Engineer: The target is a DUF6098 family protein from an unclassified Georgenia, possibly a single domain of it: MSAQDIVDLGWLAGDSGAERHGPRLARTLGDVVAVQRELGEVFLRISGGPEADKTAGGWHRESGYPLPGLPAWPLHAETWWRAGQATWIARQLVQYSYLLSDDNRPWLLTGTVVGRGADCEPLLADVVPVAHVAPGVLSEAQSVYAGWRAREFR

The starting nanobody, numbered sequentially along its chain, is: QVQLQESGGGLVQAGGSLRLSCAASGRTSGYPAMGWFRQAPGKEREFVAAIDYSGSSTKYVDSVKGRFTISRDNSKNTVYLEMNSLKPEDTAVYYCGAGDDYPYDYESLSEYDYWGQGTQVTVSS

This is the structural model for those sequences.
Amino acid sequence: MSAQDIVDLGWLAGDSGAERHGPRLARTLGDVVAVQRELGEVFLRISGGPEADKTAGGWHRESGYPLPGLPAWPLHAETWWRAGQATWIARQLVQYSYLLSDDNRPWLLTGTVVGRGADCEPLLADVVPVAHVAPGVLSEAQSVYAGWRAREFR
Amino acid sequence: QVQLQESGGGLVQAGGSLRLSCAASGRTSGYPAMGWFRQAPGKEREFVAAIDYSGSSTKYVDSVKGRFTISRDNSKNTVYLEMNSLKPEDTAVYYCGAGDDYPYDYESLSEYDYWGQGTQVTVSS
């Protein structure tokens, strides 16, 4: 993946007014963990991107009913999770990696949970894209999660 | 059961160099962060260096910056500490620590879940 491919997402932080916290590129799993720790409630989405989701009439296209918000998956560990936050984030990336394609890439967002979908997934309003996730992060996530599972099952 | 094993310690003259290794054996790999700590006789175990899984993020205690280098080889499940310009005050038992998360405070012992048995480093004047 070239630097131009990353920039083609159009979301890296720039000088467009007072926006100092525009999307950045998370190049490592540690970067994703740092984003989550900095911002608290951060979610993962795998799609054509924030602009594509917005342009398509955004938050209501994905069911036979209007959705009150955009489906996304939490990166902050659930209260029942007993391993570390890095392992939870690795799990989330691995669990949803089947959605990846040339047109579907992982990105991180904040927003207000306004409902839940049929599988209890959060539905977000007031979405703010905060980072894109480099492809190499998924390989790291797989290794970290697999390592943790191997230790857990000894 | 913790399967971290340090090696590479020994006796060296001041100004000399050593390379410590910490091998994770079996299927106990993929630690998000690993670190080196040291303990001199009669003192508490203190932070020396830490490295994340990617190898791109490192941290050192100020007294070793520029002299020690932490690195890791994930294909061998091993983390290294290259120690150059060794001083008598570097004399200690060196321990490898690992955790299932990134520490919020890399210097805090309580944030590392697994420990090796240690390797002795002695720097003579």

Analyst: All structures and binding outcomes here are computed, and none has experimental support.

Engineer: The first mutant changes serine 57 to threonine in CDR2, where the serine has no steady target contact. Is it predicted to bind worse than the starting design?

Analyst: No, far better, and it becomes the incumbent. Thr57 makes no steady contact either. Elsewhere, binder Tyr102 gains packing on target Leu29 and a hydrogen bond to the backbone of target Gly30, while binder Pro32 loses target Ala86. The branched threonine may steady its strand and help the loops settle, but any effect seems indirect.

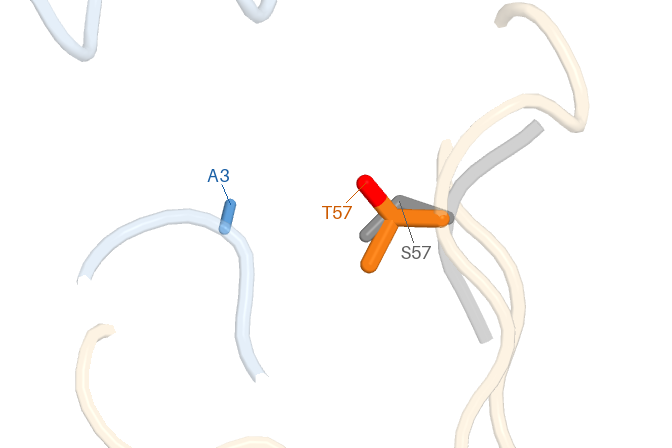
Serine 57 to threonine with target Ala3, showing the old side chain in gray, the new in orange and the target in blue. The close-ups each come from a single predicted structure, whose polar contacts are dashed; the text counts only contacts that most of the models share.

Engineer: Take serine 29 to threonine in CDR1, with tyrosine 53 to phenylalanine in CDR2. Ser29's backbone hydrogen-bonds to target Arg151; Tyr53 packs on target Glu140 and Val144 and hydrogen-bonds to Ser143. Is predicted affinity enhanced?

Analyst: No, it is comparable, so the incumbent stays. Thr29 keeps the backbone bond. Phe53 rests against the same target residues but cannot hydrogen-bond to Ser143. The tyrosine hydroxyl looks dispensable, unless the mutations offset each other.

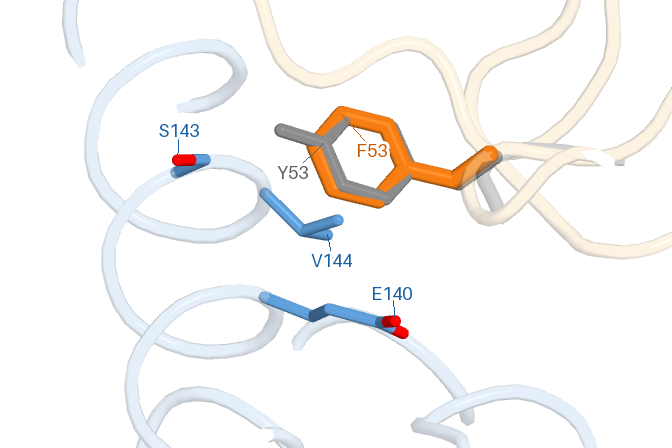
Tyrosine 53 to phenylalanine, with target Glu140, Ser143 and Val144.

Engineer: In CDR3, Asp100 forms a salt bridge with target Arg151. Does aspartate 100 to serine improve, impair or maintain binding?

Analyst: It likely impairs it. Ser100 only grazes target Thr87 and Arg151. Binder Pro103 gains a backbone hydrogen bond to target Arg37, but binder Pro32 loses target Val144. A short, neutral side chain cannot pair with arginine's charge, which probably explains the decline.

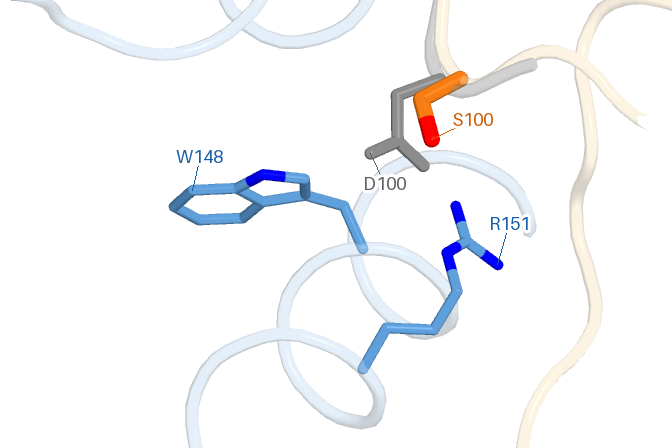
Aspartate 100 to serine, with target Trp148 and Arg151.

Engineer: Tyr104, also in CDR3, packs against target Arg37 and hydrogen-bonds to it. Does tyrosine 104 to tryptophan help or hurt?

Analyst: Neither, by prediction, so it is not kept. Trp104 retains the packing without the hydrogen bond, and binder Pro103 gains a backbone bond to that arginine. Either aromatic ring can lie against a guanidinium group, which may make them interchangeable here.

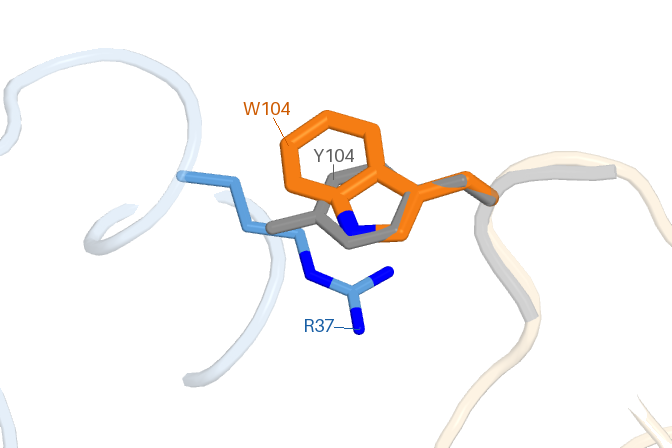
Tyrosine 104 to tryptophan, with target Arg37.

Engineer: Consider glycine 30 to glutamate in CDR1, with tyrosine 102 to glutamine in CDR3. The glycine brushes target Ser143, Val144 and Arg151. Tyr102 packs on target Leu29, Gly30, Val33 and Ala86, hydrogen-bonds to that Gly30's backbone, and bonds to Arg37 through its own backbone. What happens to the bound state?

Analyst: It is predicted to be greatly destabilised, with no reliable pose to read contacts from. Glutamine removes a ring from a largely nonpolar patch, and glutamate adds bulk and charge close to the target. Either could be responsible.

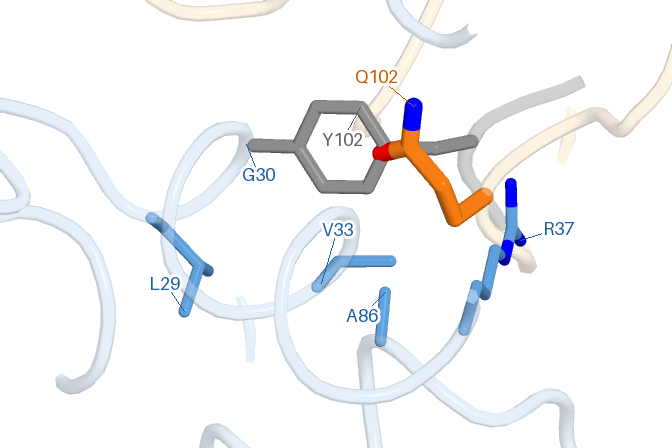
Tyrosine 102 to glutamine, laid onto the incumbent's pose, with target Leu29, Gly30, Val33, Arg37 and Ala86.

Engineer: Ser54 in CDR2 rests on target Thr28. Does serine 54 to asparagine give better affinity than the incumbent has?

Analyst: No, the predicted affinity is far poorer. Asn54 still touches that threonine, while binder Tyr102 loses its hydrogen bond to target Gly30. The larger amide might nudge the binder out of place, but the contacts hardly explain so large a drop.

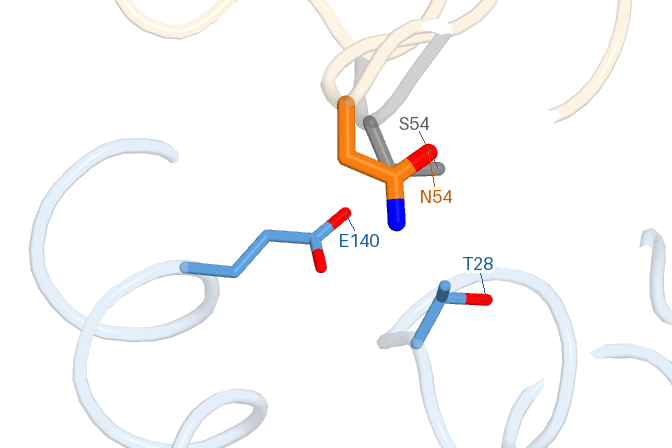
Serine 54 to asparagine, with target Thr28 and Glu140.

Engineer: Now aspartate 100 to methionine, with aspartate 101 to serine. Asp100 pairs with target Arg151. Asp101 forms a salt bridge with target Arg37, packs on Gly84 and Ala86, and hydrogen-bonds to the backbone of Gln85 and Ala86. Is this mutant a worse binder?

Analyst: Yes, far worse in the prediction, which finds no dependable pose. Both arginines lose their acidic partners, a plausible cause. The fall exceeds that with serine at 100 alone, but the extra damage could come from either Met100 or Ser101.

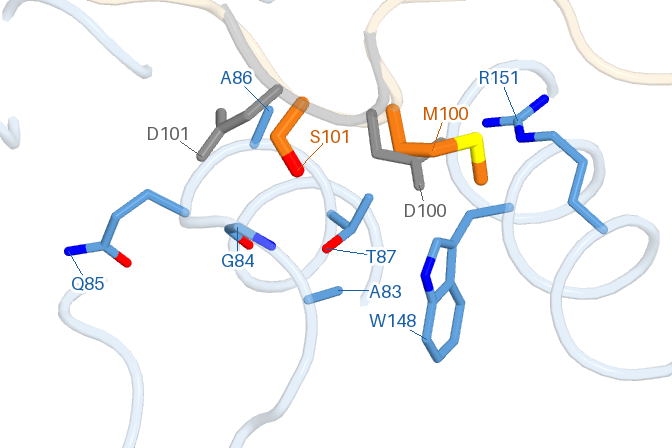
Aspartate 100 to methionine and aspartate 101 to serine, laid onto the incumbent's pose, with target Ala83 through Thr87, Trp148 and Arg151.

Engineer: What about tyrosine 31 to phenylalanine in CDR1, with tyrosine 104 to glutamate? Tyr31 packs on target Arg151, and Tyr104 packs on and hydrogen-bonds to target Arg37. Is affinity enhanced?

Analyst: No, it is predicted to be diminished. Phe31 has no lasting contact, and Glu104 touches Arg37 without forming a salt bridge. Binder Val2 and Ser29 also let go of Arg151, although binder Gly30 gains a backbone hydrogen bond with target Ser143, and Tyr53 packs on that serine. A looser hold on both arginines may be the cost, though neither mutation can be singled out.

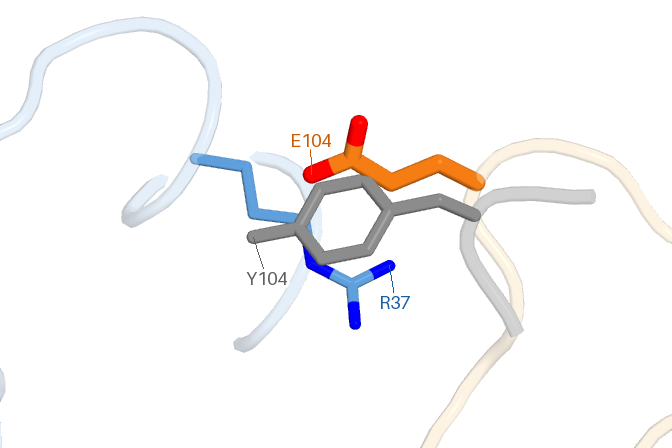
Tyrosine 104 to glutamate, with target Arg37.

Engineer: Tyr102 sits against target Leu29, Gly30, Val33 and Ala86, with hydrogen bonds to Gly30 and Arg37. What is your estimate for tyrosine 102 to tryptophan?

Analyst: It likely impairs binding severely. The nanobody adopts a different pose, with Trp102 on target Val144 instead. The original site seems to suit tyrosine's shape and hydroxyl, so merely being aromatic is not enough.

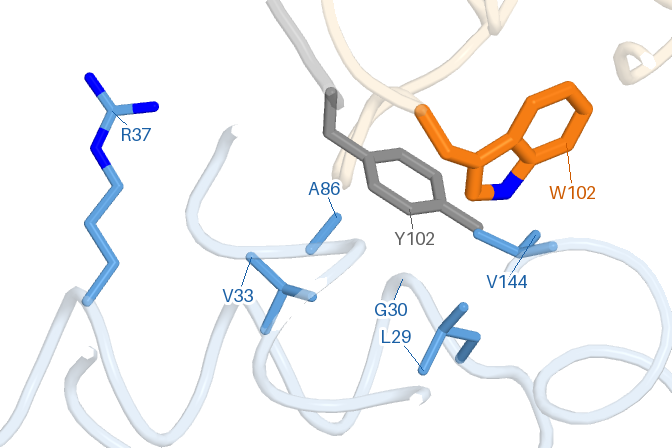
Tyrosine 102 to tryptophan, with target Leu29, Gly30, Val33, Arg37, Ala86 and Val144.

Engineer: In CDR1, Gly30 skims target Ser143, Val144 and Arg151, and Pro32 packs on Val144. Does glycine 30 to proline, with proline 32 to alanine, help or hurt?

Analyst: It is predicted to hurt badly, leaving no trustworthy pose. Together the mutations restrict the backbone at 30 and free it at 32, which could reshape the loop facing the target helix. Their separate shares are unknown.

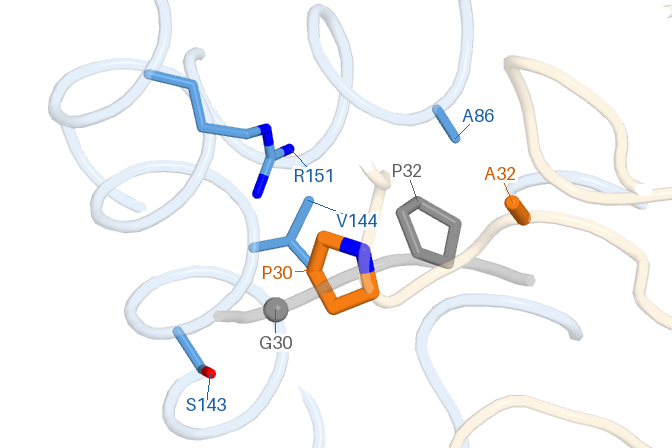
Glycine 30 to proline and proline 32 to alanine, with target Ala86, Ser143, Val144 and Arg151.

Engineer: And glycine 30 to leucine alone, at that same light contact with target Ser143, Val144 and Arg151? How is the bound state affected?

Analyst: The computed bound state is strongly destabilised, again without a credible pose. This time position 30 is isolated. There may be no room for a side chain, or the loop may need a backbone shape that favours glycine. Either would also fit the glutamate and proline mutants.

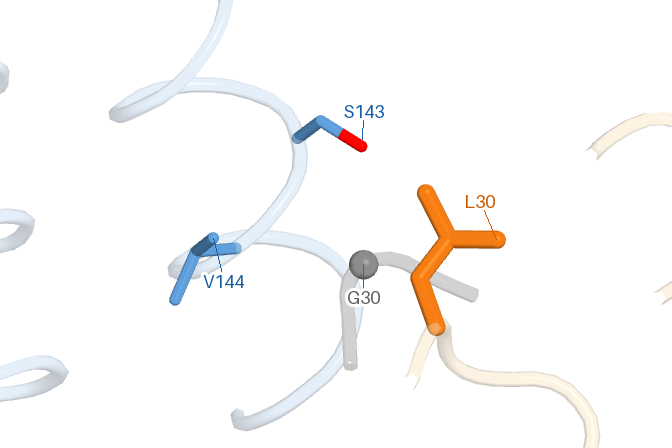
Glycine 30 to leucine, with target Ser143 and Val144.

Engineer: Ser56 in CDR2 only just reaches target Thr28. Does serine 56 to glutamine give better affinity?

Analyst: No, predicted affinity is about equal, and the incumbent stands. Gln56 packs on that threonine, while binder Asp100 now lies near the like-charged target Glu152. The added contact may be too peripheral to matter, or repulsion may cancel it.

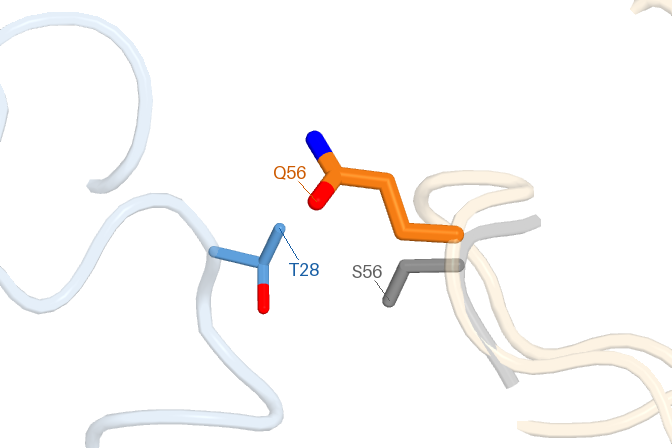
Serine 56 to glutamine, with target Thr28.

Engineer: Pro103 in CDR3 has only a glancing contact with target Arg37. Is the proline 103 to isoleucine mutant worse at binding?

Analyst: Yes, it is predicted to be much worse, with no convincing pose. So little contact cannot explain that. Proline probably holds the turn that positions binder Asp101, Tyr102 and Tyr104.

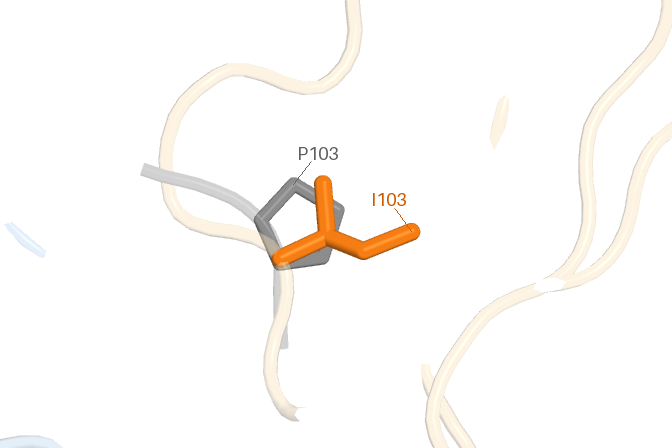
Proline 103 to isoleucine, laid onto the incumbent's pose, with no target residue close enough to draw.

Engineer: Take serine 29 to proline with tyrosine 104 to proline. Ser29's backbone hydrogen-bonds to target Arg151, and Tyr104 packs on and bonds to target Arg37. Does this mutant show enhanced affinity?

Analyst: No, the expected affinity is greatly diminished, and the pose is unresolved. Prolines could distort both CDR1 and CDR3, and position 104 loses its aromatic face. The earlier threonine and tryptophan were gentler replacements, but neither proline can be blamed individually.

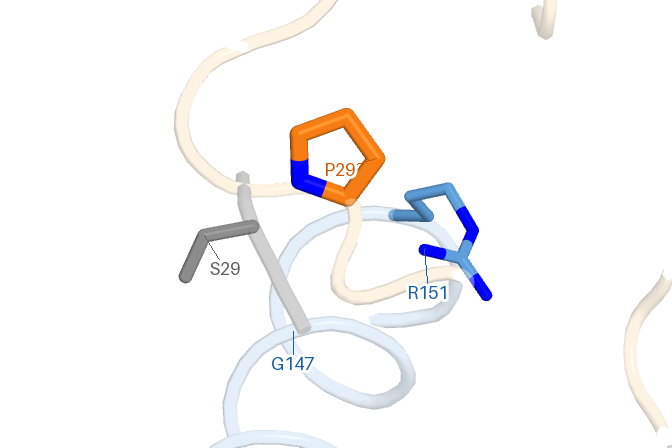
Serine 29 to proline, with target Gly147 and Arg151.

Engineer: Consider tyrosine 53 to histidine, with glycine 99 to serine in CDR3. Tyr53 packs on target Glu140 and Val144 and hydrogen-bonds to Ser143, while Gly99 has no steady target contact. Is binding improved, impaired or maintained?

Analyst: Likely improved, and this mutant becomes the incumbent. His53 keeps the packing and hydrogen-bonds to both Glu140 and Ser143, and binder Ser54 gains a backbone bond to Glu140. Ser99 has no steady contact. A compact polar ring plausibly suits this partly polar helix face, but Ser99 could be steadying CDR3, so the credit cannot be divided.

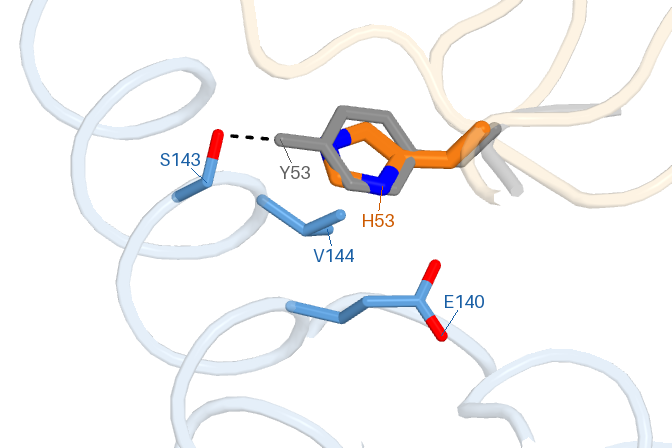
Tyrosine 53 to histidine, with target Glu140, Ser143 and Val144.

Engineer: Which design is best overall?

Analyst: That one, carrying serine 57 to threonine, tyrosine 53 to histidine and glycine 99 to serine. It is predicted to bind far better than the start, with a confidently modelled interface. Its sequence is: QVQLQESGGGLVQAGGSLRLSCAASGRTSGYPAMGWFRQAPGKEREFVAAIDHSGSTTKYVDSVKGRFTISRDNSKNTVYLEMNSLKPEDTAVYYCGASDDYPYDYESLSEYDYWGQGTQVTVSS

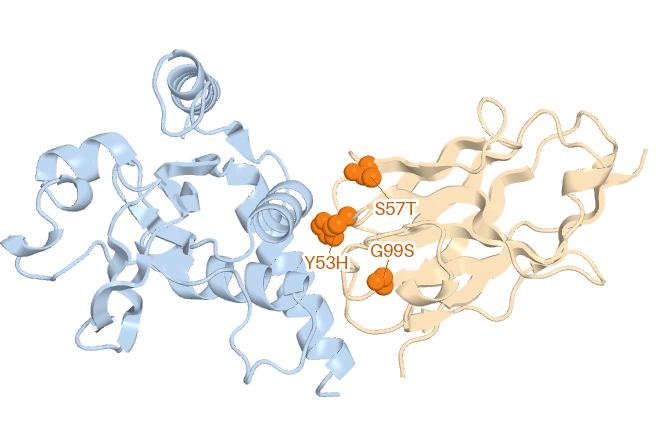
The whole final complex, with the target pale blue, the binder pale orange and the side chains that differ from the start as orange spheres.

Engineer: What does this target want from a binder?

Analyst: The predictions favour acidic side chains at binder positions 100 and 101, paired with target Arg151 and Arg37, with Asp101 also bonding to the backbone of target Gln85 and Ala86. They favour tyrosine at 102 against target Leu29, Gly30, Val33 and Ala86, and tyrosine or tryptophan at 104 against Arg37. Binder Val2, Tyr31 and Tyr114 pack around Arg151. At 53, a ring suits target Glu140, Ser143 and Val144, with histidine favoured when accompanied by Ser99.

Residues with little contact matter too, so the predictions favour keeping binder Gly30, Ser54, Thr57 and Pro103. They argue against neutralising the aspartates, enlarging positions 30, 54 or 102, and adding or removing prolines in the contact loops.